The target was a helix-turn-helix transcriptional regulator from Collinsella.

Target sequence: MPATTLAGMDTFLRKTLGQNIKARREELGLSKVDLCIAADIQRPILDRIEQGLGNIRLDTLQSLADVLKTTPSDLIKDPNEQ

Starting antibody Fv, numbered sequentially along each chain: VH: QVQLQESGPGLVKPSETLSLTCTVSGGSISTSGAQWGWIRQPPGKGLEWIGSIYYSGRTYYNPSLKSRVTISVDTSKNQFSLKMNSMTAADTAVYYCAREEAVLILGPRYIIVIVAAYWGQGTLVTVSS VL: QSALTQPPSVSGAPGQRVAISCTGSSANIGARNGVHWYQQLPRTAPKLLIYGNSNRPSGVPDRFSGSQSGTSASLVITGLQPEDEADYFCQSDPGGGSGDVFGTGTKVTVL

A model of the two together, with the target as the first chain:
């Protein structure tokens, strides 16, 4: 069981989101360029998100989920609990 | 060319578990952009999606069936499988496996669609005492 | 589950035009959801006919066309031929990670 501080929880959530976005994009066979165009986001922003380094707006999260044919909740789930 | 073939029993008793396997040939089950689905059709009726699995093991299920369905993948055998518990007469149907493909549609808005591009021949499963 | 609504049947004479409607809701047909069409010849598996509203896979004749407007889609067959007698199903994939939603099916009869 992870003992996670509030700061550690934020970092864990960003890494989880980045891993799930990358995994889903690869499942769909999408390039980062095509995902950026479809979700209306800039490439450096997607790069930071997939690396677990980005703050994400809820609107951006929803846009990515829509393009990736999934839900915001699936994107933030721990991938090891699949 | 990718081909899919269902295999499994054609007769299942009520309350028992259906177990079907789909063997994929002419392509790899681990293909990026593909997901592997089960779809059924009661005799003389329409199509119902059961669920799909990605090569990663991630699954999505029809909410109405989710409590009774498990889909799994065995990449070493190039196969994926369906188990459906608690079968009833209402589950009598032709069961199809399918390769579903993600396709990018270019236009004023880029959209991703997921479409059943390849279908198996189907196997009739009858639920009868 | 909210199936997409199709007319149960349509008919036409050889050479005529028939149209099949597929009616959904904003939850399953719209700007973010493509509509697909499948042809199912008697005693065979469905075959992809149209994807993403209007795209034809290789090998599908151009007399088959699809369109989408609002929360509805349409499949049009021009130059109707006897071999077009089949069941036709529309499908959408709603957002949110849910699975595919199929239409109720339309039997096309060639008179």
């Amino acid at each position: 069981m992870p003992a996670t501080t509030l700061a550690g929880m934020d970092t864990f959530l960003r890494k989880t989101l980045g891993q799930n976005i990358k995994a889903r994009r690869e499942e769909l066979g999408l390039s980062k360029v095509d995902l950026c165009i479809a979700a209306d986001i800039q490439r450096p922003i997607l790069d930071r998100i997939e690396q677990g380094l980005g703050n994400i707006r809820l609107d951006t999260l929803q846009s990515l989920a829509d393009v990736l044919k999934t839900t915001p909740s699936d994107l933030i789930k721990d991938p090891n609990e699949q | 060319q990718v081909q899919l073939q269902e295999s499994g029993p054609g007769l299942v008793k009520p309350s028992e578990t259906l177990s079907l396997t789909c063997t994929v040939s002419g392509g790899s089950i681990s293909t990026s952009g593909a997901q592997w689905g089960w779809i059924r059709q009661p005799p003389g009726k329409g199509l119902e999606w059961i669920g799909s699995i990605y090569y990663s093991g991630r699954t999505y299920y029809n909410p109405s069936l989710k409590s009774r369905v498990t889909i799994s993948v065995d990449t070493s055998k190039n196969q994926f499988s369906l188990k459906m518990n608690s079968m009833t007469a209402a589950d009598t149907a032709v069961y199809y496996c399918a390769r579903e493909e993600a396709v990018l549609i270019l236009g004023p808005r880029y959209i991703i669609v997921i479409v059943a591009a390849y279908w198996g021949q189907g196997t009739l499963v009858t639920v009868s005492s | 589950q909210s199936a997409l609504t199709q007319p149960p049947s349509v008919s036409g004479a050889p050479g005529q035009r028939v149209a099949i409607s597929c009616t959904g809701s904003s939850a399953n047909i719209g700007a973010r959801n493509g509509v697909h069409w499948y042809q199912q010849l008697p005693r065979t598996a469905p075959k992809l006919l149209i994807y993403g509203n209007s795209n034809r896979p290789s090998g599908v004749p151009d007399r088959f066309s699809g369109s989408q407007s609002g929360t509805s889609a349409s499949l049009v067959i021009t130059g109707l031929q006897p071999e077009d007698e089949a069941d036709y199903f529309c499908q959408s994939d709603p957002g949110g990670g849910s699975g595919d939603v199929f239409g109720t099916g339309t039997k096309v009869t060639v008179l």

All structures and effects described here were computed, not measured by experiment.

## Variant 1: light-chain G97A

Light-chain Gly97, in CDR-L3, only grazed target Thr71. G97A was expected to leave affinity intact. Alanine grazed the same residue, suggesting that the added methyl group had little to press against. The starting design remained the incumbent.

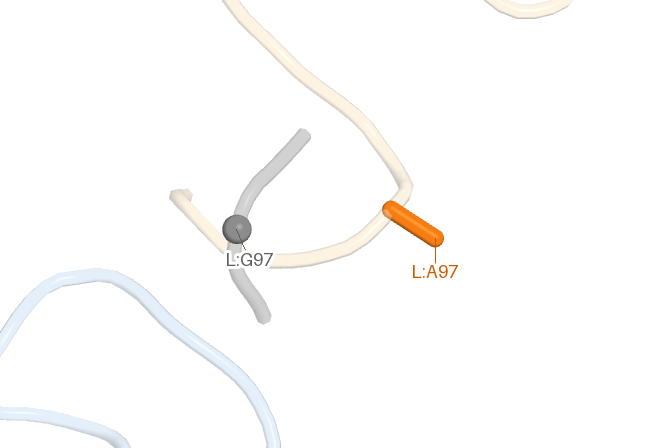
Light-chain G97A, with no target residue near enough to draw; close-ups show old side chains in gray, new ones in orange and target residues in blue. Here and below, any dashes link polar atoms that lie close in one sampled model; a bond that most other predictions lack is treated as absent in the text.

## Variant 2: heavy-chain Y60W

Heavy-chain Tyr60, in CDR-H2, lightly touched target Arg24, Thr70 and Asp74. Taken on its own, Y60W appeared to favor binding in the prediction, and it was carried forward. Tryptophan packed against Arg24, probably because its broader ring could cover more of that long side chain. Heavy-chain Arg58 gained a salt bridge to target Asp74, while heavy-chain Ser56 lost its hydrogen bond to target Glu27.

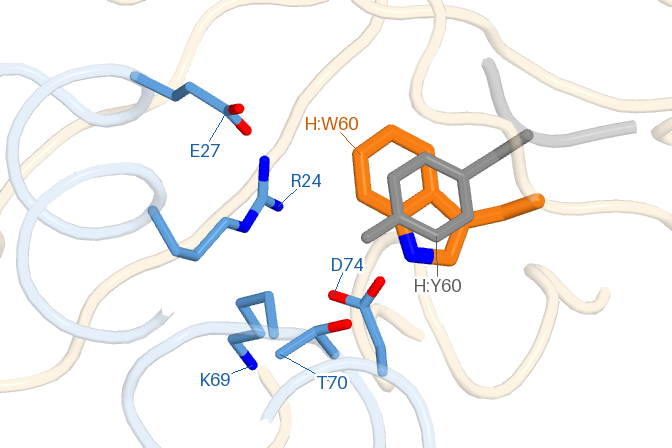
Heavy-chain Y60W with target Arg24, Glu27, Lys69, Thr70 and Asp74.

## Variant 3: light-chain G96R

Light-chain Gly96 made a backbone-to-backbone hydrogen bond with target Lys69. The predicted consequence of G96R for complex formation was no real difference, so the incumbent stayed. Arginine merely brushed target Gln62, Asp66, Thr70 and Thr71. The backbone bond disappeared, as did the salt bridge from light-chain Asp93 to Lys69, suggesting that neither was essential.

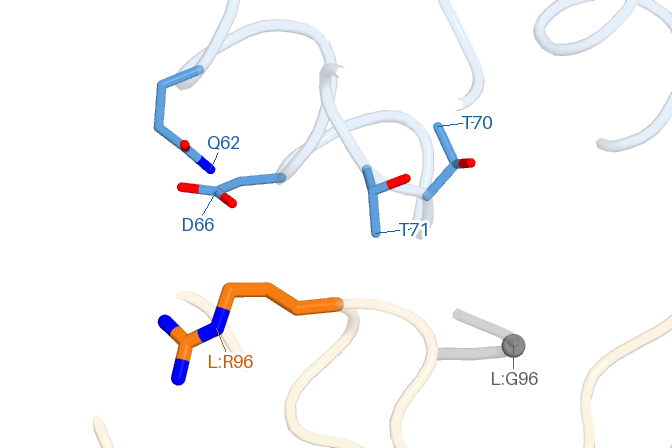
Light-chain G96R with target Gln62, Asp66, Thr70 and Thr71.

## Variant 4: heavy-chain Y54R + L104P + light-chain G97D

Heavy-chain Tyr54 lay against target Glu27, heavy-chain Leu104 rested on target Asp34, and light-chain Gly97 skimmed target Thr70 and Thr71. Benchmarked against the incumbent, this variant ranked far lower for predicted binding. Arg54 hydrogen-bonded to the Glu27 backbone but formed no salt bridge. Pro104 left Asp34, Asp97 made little contact, and heavy-chain Arg58 lost packing against Glu27 and Asp74. No single mutation could be blamed.

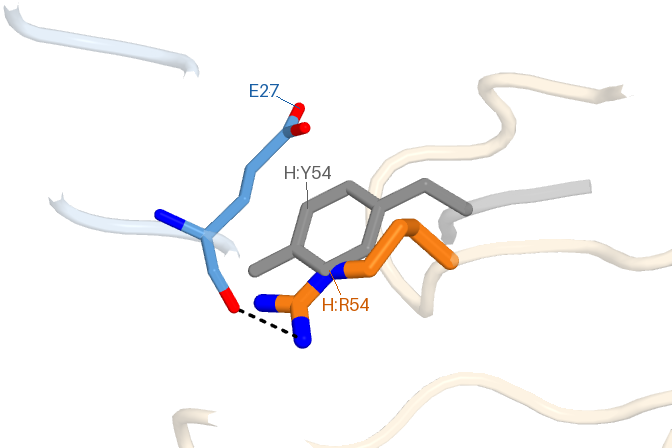
Heavy-chain Y54R with target Glu27.

## Variant 5: heavy-chain Y54K

Here heavy-chain Tyr54, lying against target Glu27, was changed alone. Y54K was expected to lower affinity sharply. Lysine reached the Glu27 backbone, again without a salt bridge, while heavy-chain Arg58 and Trp60 lost their packing on the target. A long cation may have been unwelcome because Arg58 already paired with Glu27 and the target's own Arg24 was nearby.

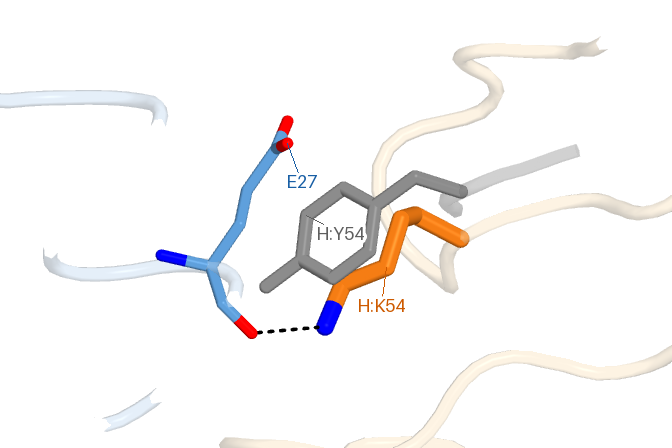
Heavy-chain Y54K with target Glu27.

## Variant 6: heavy-chain G33L + R58N + L104F

Heavy-chain Gly33 hydrogen-bonded backbone to backbone with target Glu27. Arg58 bridged target Glu27 and Asp74, close to the like-charged Arg24, and Leu104 rested on target Asp34. Together, the mutations appeared to disfavor predicted binding strongly. The complex could not be modelled reliably, so new contacts were unknown. Crowding at position 33 and loss of the Arg58 charge were both plausible causes.

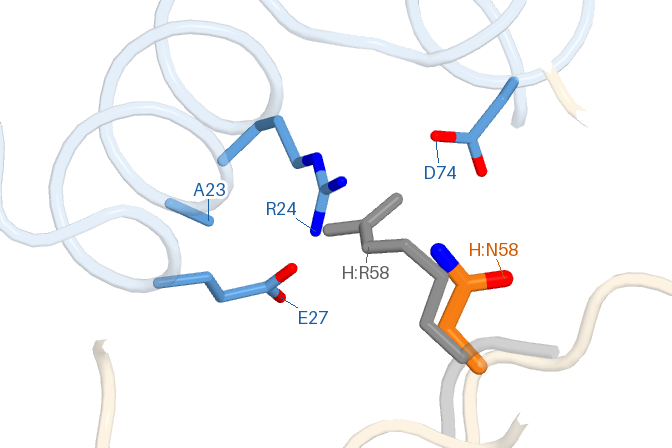
Heavy-chain R58N, overlaid on the earlier pose, with target Ala23, Arg24, Glu27 and Asp74.

## Variant 7: heavy-chain Y54K + Y110I + light-chain R32L

Heavy-chain Tyr54 contacted target Glu27, and Tyr110, in CDR-H3, covered target Asp34, Ile37 and Ala38. Light-chain Arg32 made a backbone hydrogen bond to target Lys69. The computed consequence for complex formation was a large loss, and no dependable pose emerged. Since Y54K had already been damaging alone, this revealed little about the other mutations.

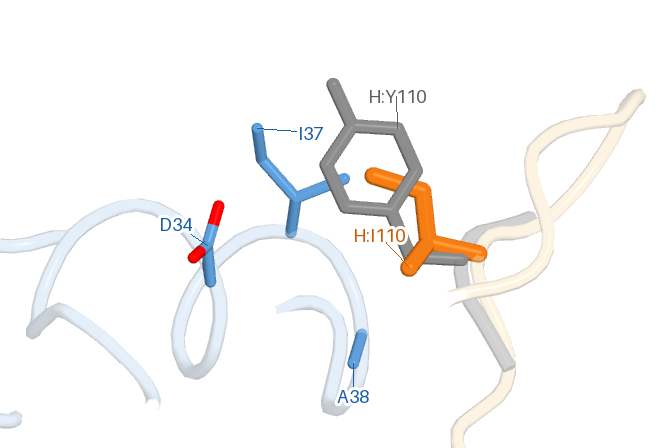
Heavy-chain Y110I with target Asp34, Ile37 and Ala38.

## Variant 8: heavy-chain G33I + light-chain P94D + G97Y

Heavy-chain Gly33 held its backbone bond to target Glu27. Light-chain Pro94 had no consistent contact, and Gly97 skimmed target Thr70 and Thr71. The variant ranked far below the incumbent for predicted binding. Tyr97 packed against Thr71, but neither Ile33 nor Asp94 engaged the target steadily. Heavy-chain Ser32 and Arg58 also lost their bonds to target Glu26 and Asp74, respectively. Isoleucine may have prevented the close backbone approach that glycine allowed, though it was not tested alone.

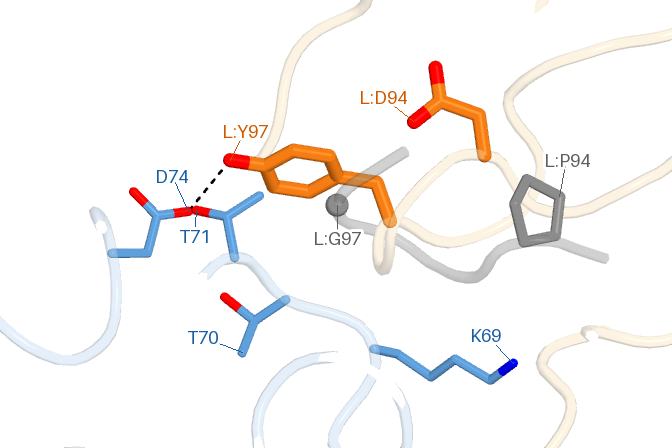
Light-chain P94D + G97Y with target Lys69, Thr70, Thr71 and Asp74.

## Variant 9: heavy-chain I112Y

Heavy-chain Ile112 packed against target Leu30 and made a backbone hydrogen bond to target Lys69. I112Y was expected to reduce affinity greatly. Tyrosine kept both interactions and added packing and a hydrogen bond at target Leu28, so its own contacts did not explain the loss. The larger ring may have shifted the fit, since light-chain Arg32 lost its bond to Lys69 and heavy-chain Arg58 its packing on target Asp74.

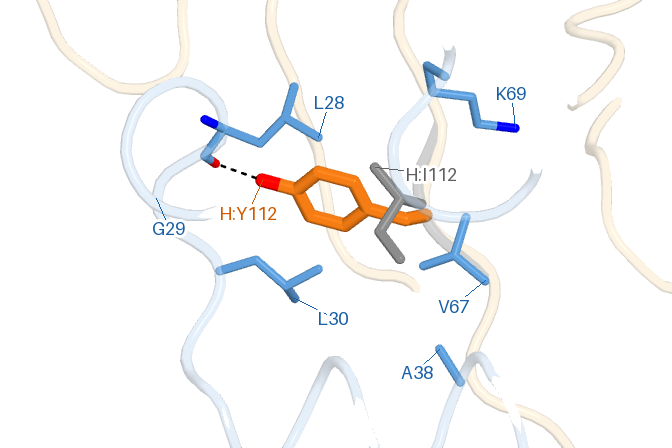
Heavy-chain I112Y with target Leu28, Leu30, Ala38, Val67 and Lys69.

## Variant 10: heavy-chain R58Y

Heavy-chain Arg58 formed salt bridges with target Glu27 and Asp74. Taken on its own, R58Y appeared strongly unfavorable for modelled binding. Tyrosine abandoned both acids and lay against target Gln82. A neutral ring could not pair with the carboxylates, which probably outweighed any relief of repulsion from target Arg24.

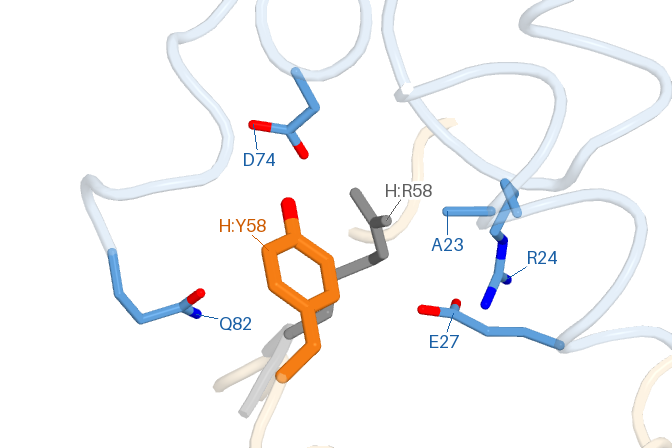
Heavy-chain R58Y with target Arg24, Glu27, Asp74 and Gln82.

## Variant 11: heavy-chain R58K + R109T

Heavy-chain Arg58 paired with target Glu27 and Asp74, while Arg109 hydrogen-bonded to the backbone of target Ala38. The predicted consequence for complex formation was a gain, making this variant the incumbent. Lys58 kept the Glu27 salt bridge, lost Asp74 and avoided the close approach to target Arg24. Thr109 made no lasting contact. Heavy-chain Ile112 gained packing on target Leu28, and Trp60 lost it on Arg24. Credit could not be divided, but the Asp74 bridge seemed dispensable.

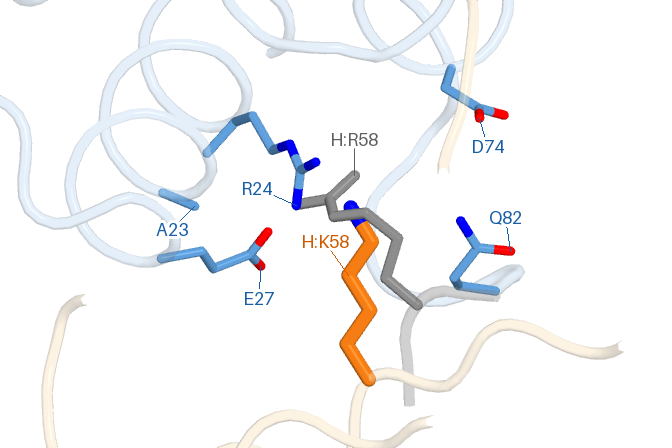
Heavy-chain R58K with target Arg24, Glu27 and Asp74.

## Variant 12: heavy-chain Y54S + K58R + light-chain G96R

Heavy-chain Tyr54 and Lys58 both contacted target Glu27, the lysine through a salt bridge. Light-chain Gly96 brushed target Lys69, Thr70 and Thr71. Against the incumbent, the variant ranked higher for predicted binding, and all its mutations were kept.

Ser54 hydrogen-bonded to Glu27, and Arg58 bridged Glu27 and Asp74 while packing against target Arg24. Arg96 remained peripheral. Heavy-chain Ser32 gained a hydrogen bond to the target Gly29 backbone, Gln35 bonded to Arg24, and Tyr55 settled against Glu27, although CDR-H3 lost some packing on target Leu28. The small serine may have let its neighbors close in, but its contribution was not isolated.

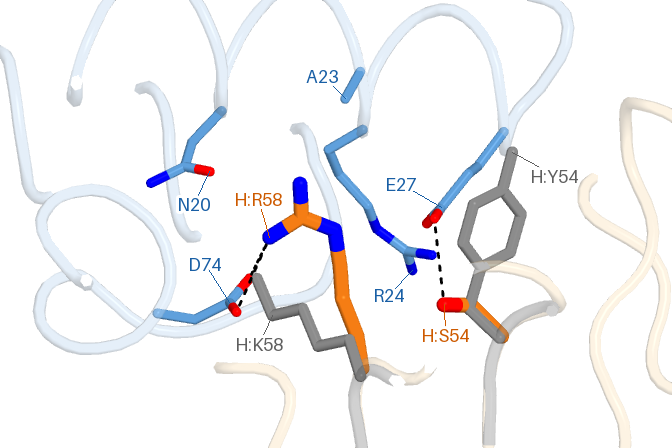
Heavy-chain Y54S + K58R with target Asn20, Arg24, Glu27 and Asp74.

## Variant 13: heavy-chain S54Y + Y110R + light-chain R32Y

Heavy-chain Ser54 hydrogen-bonded to target Glu27, and Tyr110 covered target Asp34, Ile37 and Ala38. Light-chain Arg32 bonded to the Ala38 backbone. These mutations were expected to lower affinity substantially and were dropped. Arg110 kept contact with Ile37 and formed a salt bridge to target Asp40, while Tyr32 met target Asp66 and Lys69. With Tyr54 back against Glu27, the newly gained contacts of heavy-chain Ser32, Gln35 and Tyr55 vanished. This fitted a preference for a small residue at 54, without proving it.

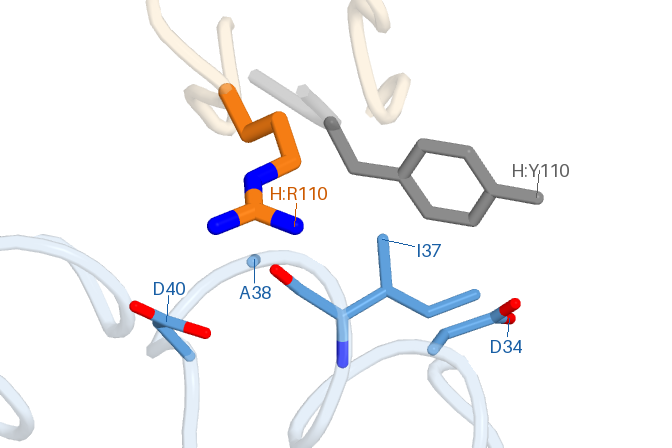
Heavy-chain Y110R with target Asp34, Ile37, Ala38 and Asp40.

## Variant 14: heavy-chain S56T

Heavy-chain Ser56 hydrogen-bonded to target Glu27. On its own, S56T appeared binding-neutral in the prediction and was not kept. Threonine preserved the bond and added packing, but heavy-chain Ser54 lost its own bond to Glu27, so the changes may have cancelled.

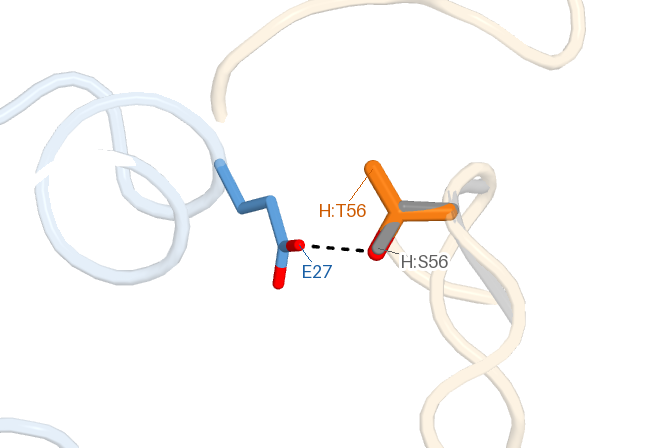
Heavy-chain S56T with target Glu27.

## Variant 15: light-chain G97S

Light-chain Gly97 lay in faint contact with target Lys69 and Thr70. G97S made essentially no difference to computed complex formation, and the incumbent stayed. Serine only grazed target Thr71, its hydroxyl apparently finding no partner.

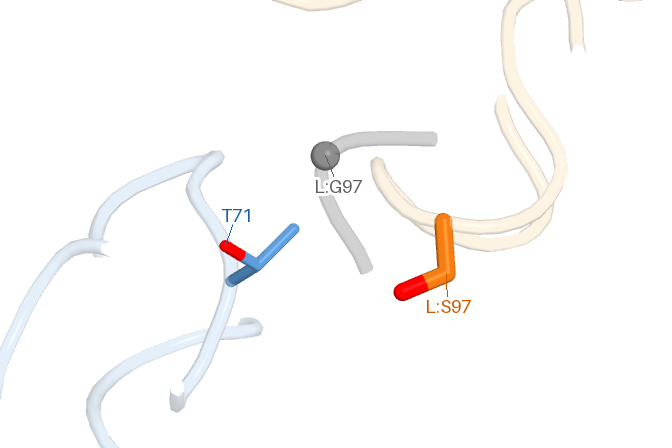
Light-chain G97S with target Thr71.

## The resulting design and the target's preferences

Variant 12 was the best overall, carrying heavy-chain Y54S + Y60W + R109T + light-chain G96R. It ranked far above the start for predicted binding, with a confidently modelled interface.

Final sequence: VH: QVQLQESGPGLVKPSETLSLTCTVSGGSISTSGAQWGWIRQPPGKGLEWIGSISYSGRTWYNPSLKSRVTISVDTSKNQFSLKMNSMTAADTAVYYCAREEAVLILGPTYIIVIVAAYWGQGTLVTVSS VL: QSALTQPPSVSGAPGQRVAISCTGSSANIGARNGVHWYQQLPRTAPKLLIYGNSNRPSGVPDRFSGSQSGTSASLVITGLQPEDEADYFCQSDPGRGSGDVFGTGTKVTVL

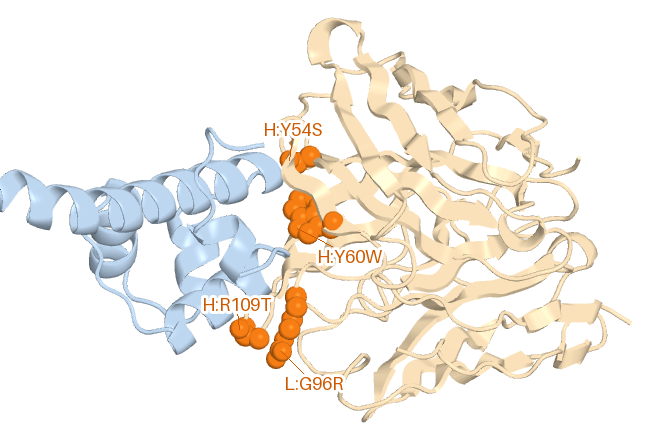
The final complex, with the target in pale blue, the binder in pale orange and mutated side chains as orange spheres.

The predictions favored a polar network around the target helix bearing Arg24 and Glu27. On the heavy chain, this meant a cation at 58, small hydroxyl side chains at 54 and 56, and tryptophan at 60 against Arg24. Gly33 supplied a close backbone contact, supported by Ser32, Gln35 and Tyr55.

CDR-H3 provided the largely nonpolar contacts: Ala102 on target Leu28, Leu104 and Tyr110 along the helix from Asp34 to Ala38, Ile112 on Leu30, and Ile114 on Lys69. Light-chain Arg32 bonded to the target Ala38 backbone, whereas light-chain 96 and 97 offered little to gain.

The clearest things to avoid were lysine at heavy-chain 54 and tyrosine at 58 or 112. Arginine at 54, bulk at 33 and replacement of Tyr110 were also suspect, though seen only in combinations. Across the variants, the predictions favored preserving the network around Glu27 over adding an isolated contact elsewhere.